User: The target is a bacterial enzyme of the catechol 2,3-dioxygenase-like lactoylglutathione lyase family: MPLDHIVTFLLTQNPDAATRFYRDMLGFTFVRDDGFALVFDLHGTPLRIGKVPSHTPAQNTVLGWEVSDMKAVVAELSAKGVAFERYPNMGQDEQGICTFPTGDKVAWFKDPDGNVLSLSQHAAV

The starting nanobody, numbered sequentially along the chain: QVQLVETGGGSVQAGDSLTLSCAASERISSFLVMGWYRQVPGKEREPVAALLIRSGRTNYADSVEGRFTISRDNAKNTMYLRMSSLKPEDTAVYYCAAVESSPTPDYQRYWGQGTQVTVSS

Predicted structure:
């Protein structure tokens, strides 16, 4: 299939806040504002954040990362000011990390536009 | 609203066997995964055993592998944890849990109220 490269897409109604979040807080490379979208490089994967007058975010994860050390990544992001989301009955620890019966771990947070983001760590077999 | 009801807890001697049951108010086939956690006072709940509902695959914590077996009976809508060669270290409150897909945020989890297992030397 000639689907050579994946591009990820989000929306923002506050481009300055989105830039501070993805560039400064998450540490991704800002590539350019092309007039329609903010463009970031996510370690080789492009992210286009379209600029809109208003945005009603989805309630589910729309972009996520696999991590090898959930506790360390959550601690680093929290130290930078990321507030991890808490949900009723999810069984999250004090850092907001959910551990499923398989041992898989998930943690959720939001960008400034309310886009739901998540981290996942697969349990060792 | 999904309800999970554990039964089968109790006090036993080291080396004994015990089987926990978890009856679900909905068909087990509607869940992604069911499993058991245990909690000792002052510690976090820890996963013990998991059953991936669609594949039938099972997963166990290292501390119980080879001694515990998770299974289900679809006709009775019940999940089981057979615990063999019990040790005093297995003393805990055991919780049944189920996970299904949810649009908010991605999953929804249900818990039982817990059943005490006490293993004496």

Expert: All structures and binding outcomes here are computed predictions, with no measurements behind them.

User: What does Tyr107→Val do in the nanobody's CDR3?

Expert: Predicted affinity falls sharply. The tyrosine lies against the target's Phe100 and Trp108, whereas valine reaches only Phe100. Binder Thr104 picks up target Tyr87, but that apparently cannot make up for losing a broad ring between aromatic neighbors.

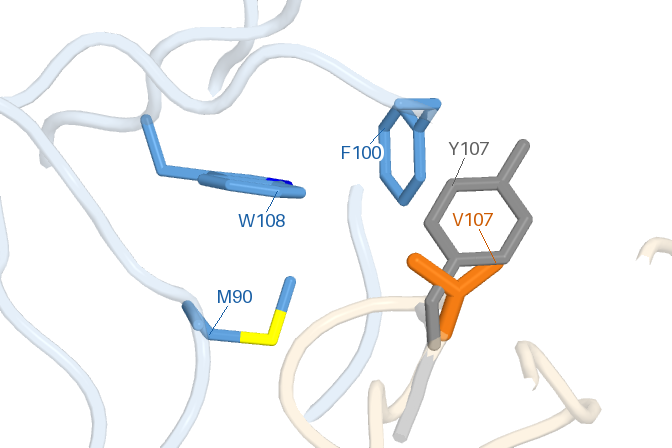
Tyr107→Val near target Met90, Phe100 and Trp108, with the old side chain gray, the new one orange and target residues blue. Only one of the repeated predictions is pictured each time, with dashes for its possible hydrogen bonds; the description keeps to bonds found in a majority of the models.

User: And Arg109→Asn, also in CDR3?

Expert: This replacement is predicted to stabilize the complex, and it becomes the running best. Arginine rests on target Met90 and Phe100 and hydrogen-bonds to the Thr99 backbone; asparagine bonds to the Met90 backbone instead. Binder Val99 gains target Pro101, while binder Trp111 loses its packing against Asn89. Removing a charge from a largely nonpolar patch may be what helps.

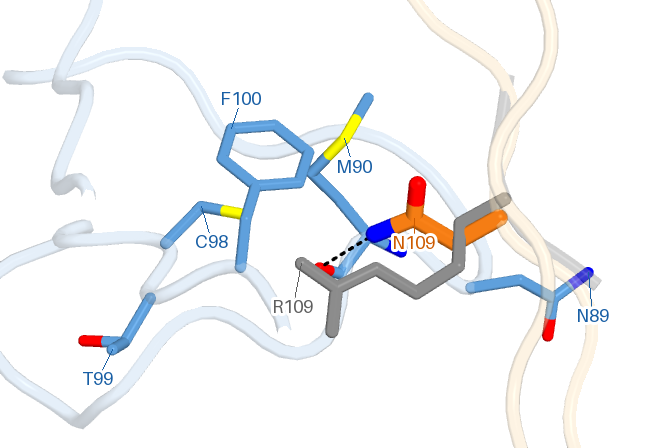
Arg109→Asn with target Met90, Thr99 and Phe100.

User: With Asn109 in place, what about Thr104→Glu?

Expert: Computed binding goes down steeply. This CDR3 threonine touches and hydrogen-bonds to target Gln59. The variant has no reliably modelled binding mode, so what glutamate does there is unclear.

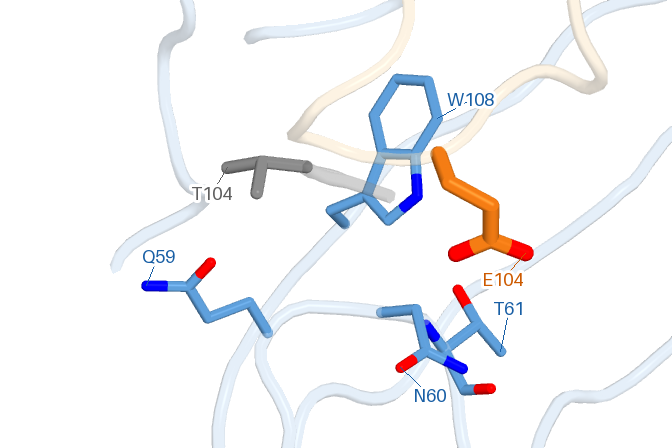
Thr104→Glu, overlaid on the earlier design's pose, with target Gln59, Asn60 and Thr61.

User: How does Tyr107→Asp fare?

Expert: It is predicted to destabilize the complex severely, and the nanobody cannot be placed with confidence. A short, charged side chain is probably a poor substitute for a ring against target Phe100 and Trp108.

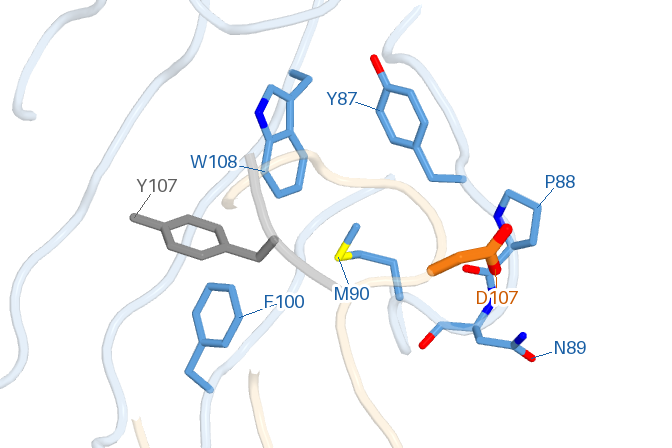
Tyr107→Asp, overlaid on the earlier design's pose, with target Met90, Phe100 and Trp108.

User: And Tyr107→Leu?

Expert: Predicted affinity falls far below the running best, again without a trustworthy pose. Leucine is hydrophobic but branched, which suggests that target Phe100 and Trp108 need a particular shape as well as a nonpolar surface.

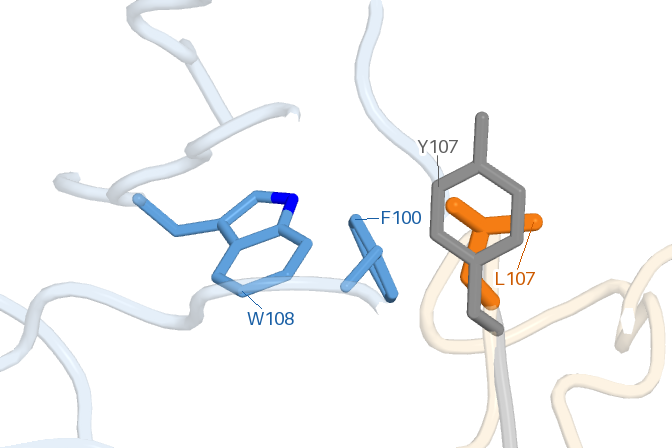
Tyr107→Leu with target Phe100 and Trp108.

User: What happens with Gly35→Asn in CDR1?

Expert: Computed binding goes down a long way. The glycine only grazes target Pro101, and the variant's placement is uncertain. Having no side chain, glycine may leave room that the proline or neighboring binder residues need.

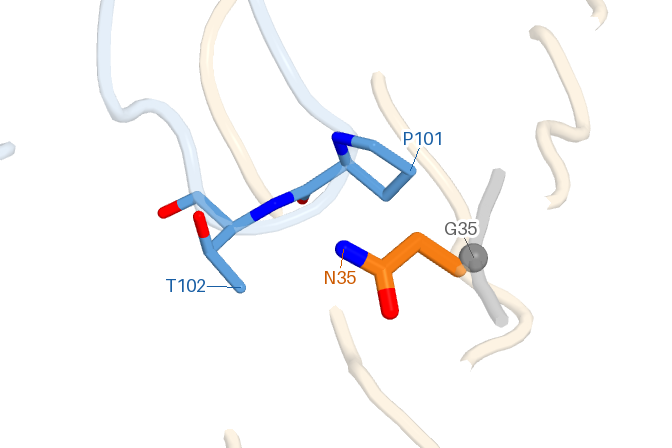
Gly35→Asn with target Pro101 and Thr102.

User: What about Tyr107→His?

Expert: The replacement is predicted to destabilize the complex greatly. Histidine leaves target Phe100 and Trp108 and merely brushes Met90. CDR3 sits differently: binder Pro103 takes up those target residues, Pro105 loses Met90 and Trp108, and Thr104 loses its hydrogen bond to target Gln59. The smaller, more polar ring seems unable to anchor the loop.

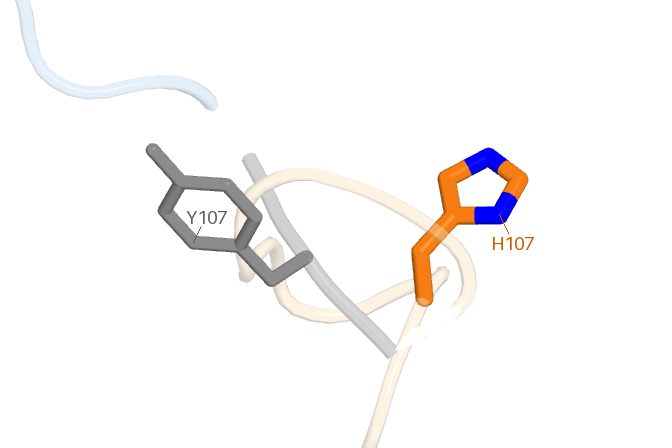
Tyr107→His, with the old binder overlaid on the new pose and no target residue near enough to draw.

User: Next door in CDR3, what does Asp106→Asn do?

Expert: Predicted affinity falls markedly. Aspartate nestles against target Thr61 and hydrogen-bonds to its backbone, its side chain and Trp108. Asparagine keeps only the bond to the Thr61 side chain, and new packing of binder Thr104 on Tyr87 and Asn109 on Met90 does not compensate. A carboxylate accepts hydrogen bonds at both oxygens, so trading one for a donor plausibly breaks the network.

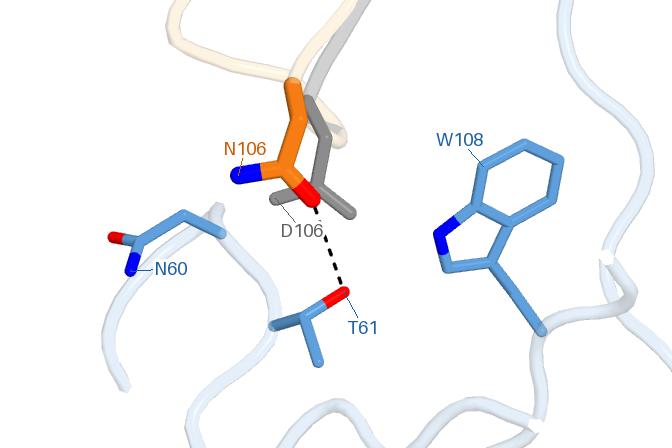
Asp106→Asn with target Asn60, Thr61 and Trp108.

User: And Ala50→Ser in CDR2?

Expert: Computed binding goes down, though less drastically. Both residues sit against target Pro101 and Thr102, and binder Asn109 gains contact with Met90, so the contacts don't explain the loss. Burying a hydroxyl without a partner is one possible cost.

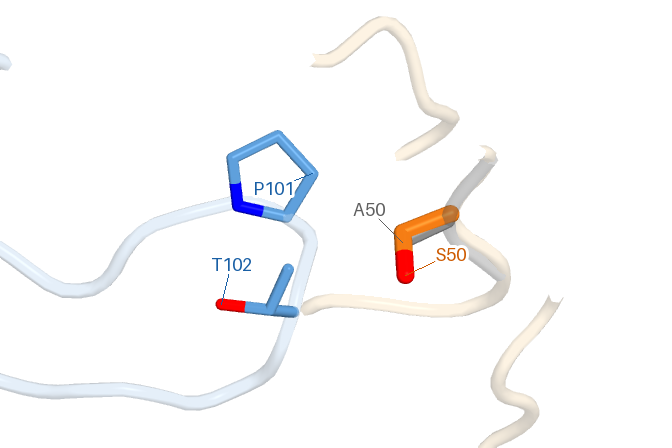
Ala50→Ser with target Pro101 and Thr102.

User: How about Asp106→Thr?

Expert: A large fall in predicted affinity follows. Threonine hardly reaches target Asn60 and Thr61 and makes none of aspartate's hydrogen bonds. Binder Gln108 bonds to the target's Pro88 backbone and binder Thr104 meets Tyr87, but as with asparagine, the carboxylate seems to be missed.

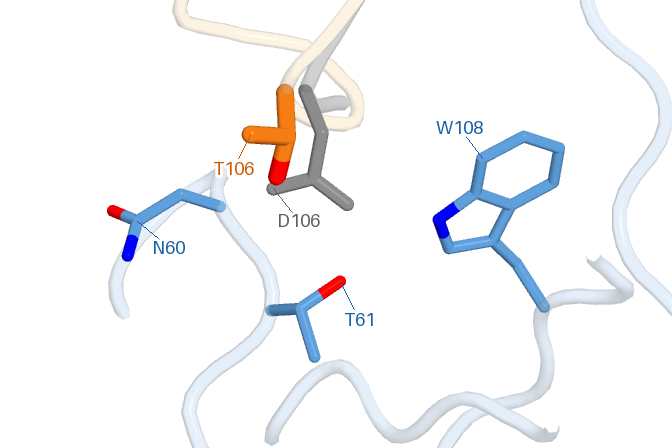
Asp106→Thr with target Asn60, Thr61 and Trp108.

User: What does Val99→Ile do in CDR3?

Expert: It is predicted to destabilize the complex strongly, leaving no dependable pose. The valine fits against target Phe100 and Pro101, perhaps too snugly to admit an extra carbon.

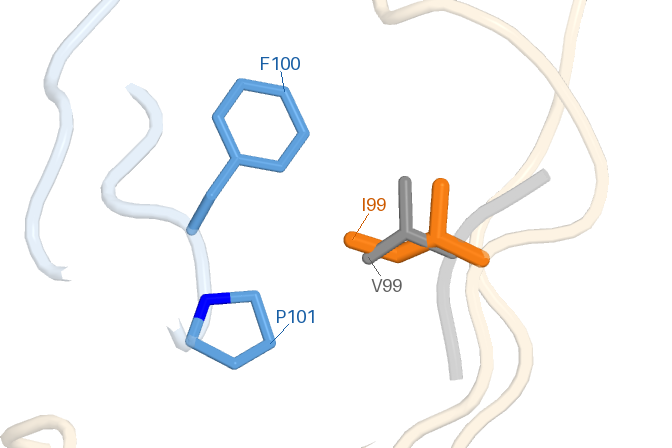
Val99→Ile with target Phe100 and Pro101.

User: And Gly35→Phe?

Expert: Computed binding goes down heavily, with no convincing placement on the target. Since polar asparagine and nonpolar phenylalanine fare alike, lack of space beside target Pro101 is the likelier explanation.

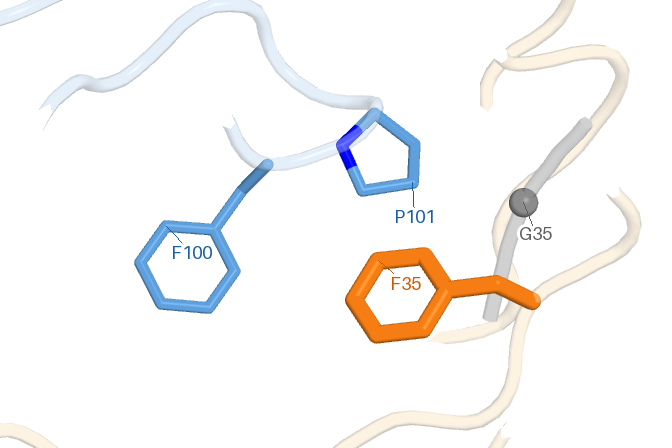
Gly35→Phe with target Phe100 and Pro101.

User: What about Pro103→Leu in CDR3?

Expert: Predicted affinity stays about level, and the running best is unchanged. Either residue only skims target Gln59 and Asn60, so added bulk has little to rest on. Binder Thr104 gains Tyr87 and Asn109 gains Met90, to no clear effect.

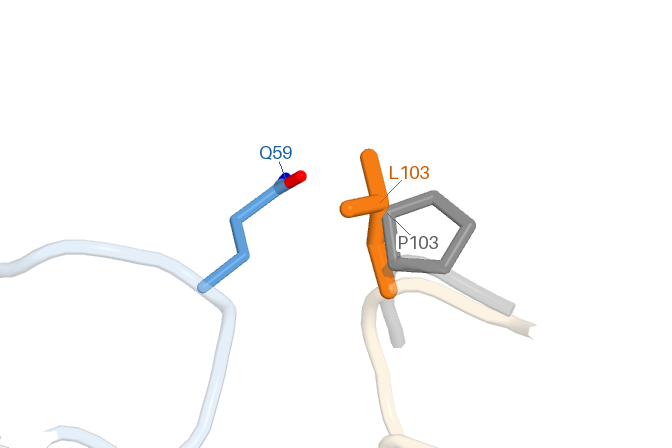
Pro103→Leu with target Gln59.

User: And Pro103→Asp?

Expert: Computed binding goes up, making this the running best. Aspartate also stays at the fringe of target Gln59 and Asn60, so its own contacts don't explain the gain. Elsewhere, binder Asn109 packs against Met90 and Trp111 regains Asn89. A polar side chain may suit this edge or let the loop settle differently.

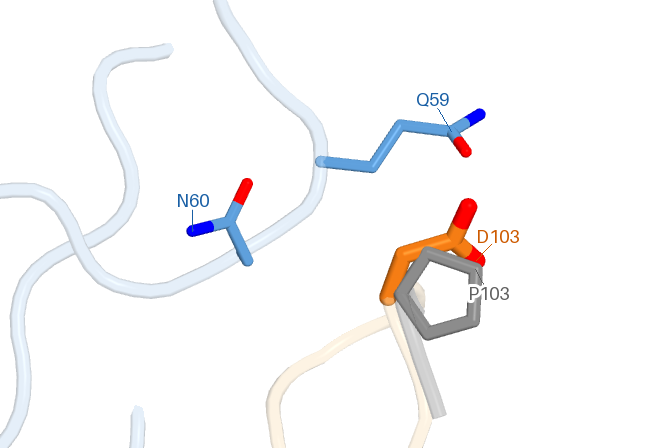
Pro103→Asp with target Gln59 and Asn60.

User: With Asn109 and Asp103 carried forward, what do Thr104→Glu and Asn109→Phe do together?

Expert: Predicted affinity rises, and the pair enters the running best. Glutamate still leans on target Gln59 but lacks threonine's hydrogen bond. Phenylalanine covers target Met90 and Phe100, which asparagine touches in the preceding design, and extends to Cys98. Binder Tyr107 gains packing on Trp108, while Val33 loses Thr102 and Val99 loses Phe100.

An aromatic ring suits that nonpolar patch, but neither replacement is tested alone in this design, so neither can take the credit. Glu104's earlier steep loss suggests that its effect depends on the surrounding residues.

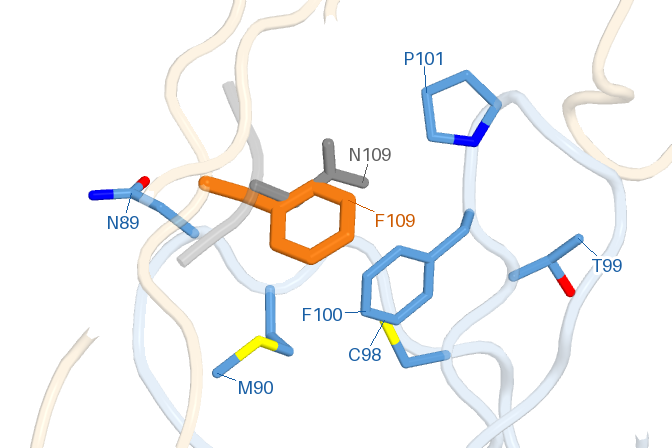
Asn109→Phe with target Met90, Cys98 and Phe100.

User: What about Val33→Leu in CDR1?

Expert: Computed binding is essentially unchanged, so valine stays. Both side chains contact target Pro101, and leucine's extra length finds no new partner.

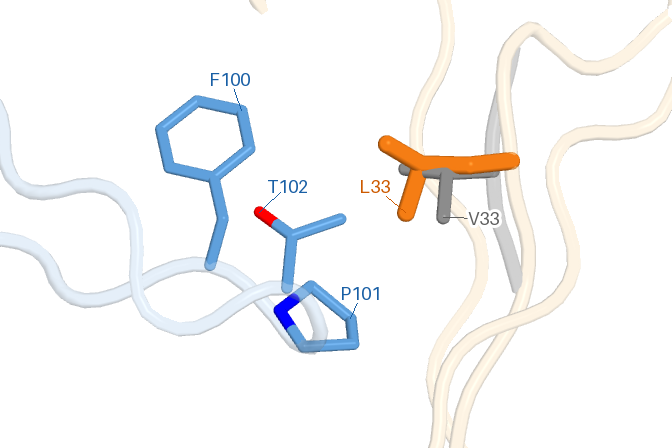
Val33→Leu with target Phe100, Pro101 and Thr102.

User: Which design is best overall?

Expert: It carries Pro103→Asp, Thr104→Glu and Arg109→Phe, the last reached by way of asparagine. Its interface is confidently modelled, and its predicted affinity is far above that of the start.

Its sequence is: QVQLVETGGGSVQAGDSLTLSCAASERISSFLVMGWYRQVPGKEREPVAALLIRSGRTNYADSVEGRFTISRDNAKNTMYLRMSSLKPEDTAVYYCAAVESSDEPDYQFYWGQGTQVTVSS

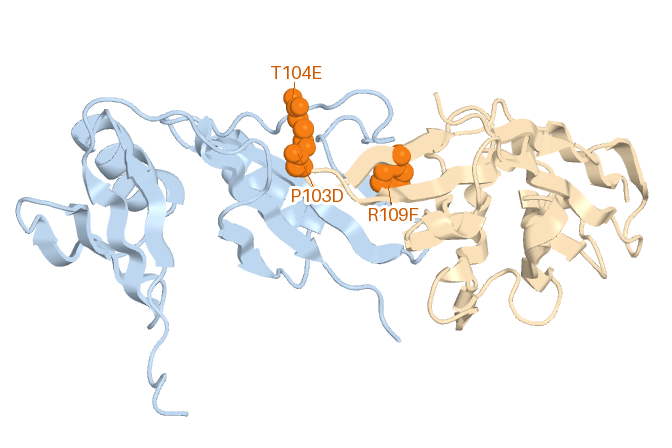
The whole final complex, with the target pale blue, the binder pale orange and side chains that differ from the start as orange spheres.

User: What does this target want from a binder?

Expert: The predictions favor aromatic packing around the target's Met90, Phe100 and Trp108, with a precise polar anchor beside it. Binder position 107 needs tyrosine over every alternative tried, and position 106 needs aspartate to bond with target Thr61 and Trp108. Position 109 does better uncharged than as arginine, with phenylalanine favored in combination with Glu104. At the rim, position 103 is more permissive and prefers aspartate.

Around target Pro101, the predictions favor small, nonpolar binder residues: Gly35, Ala50 and Val99, with valine or leucine at 33. Binder Tyr37 and Trp111 bond to the target backbone at Thr99 and Asn89, while Pro47 and Pro105 add packing, though none of these is varied. The changes to avoid are added bulk at 35 or 99, a hydroxyl at 50, loss of Asp106 or Tyr107, and Glu104 without the accompanying replacements.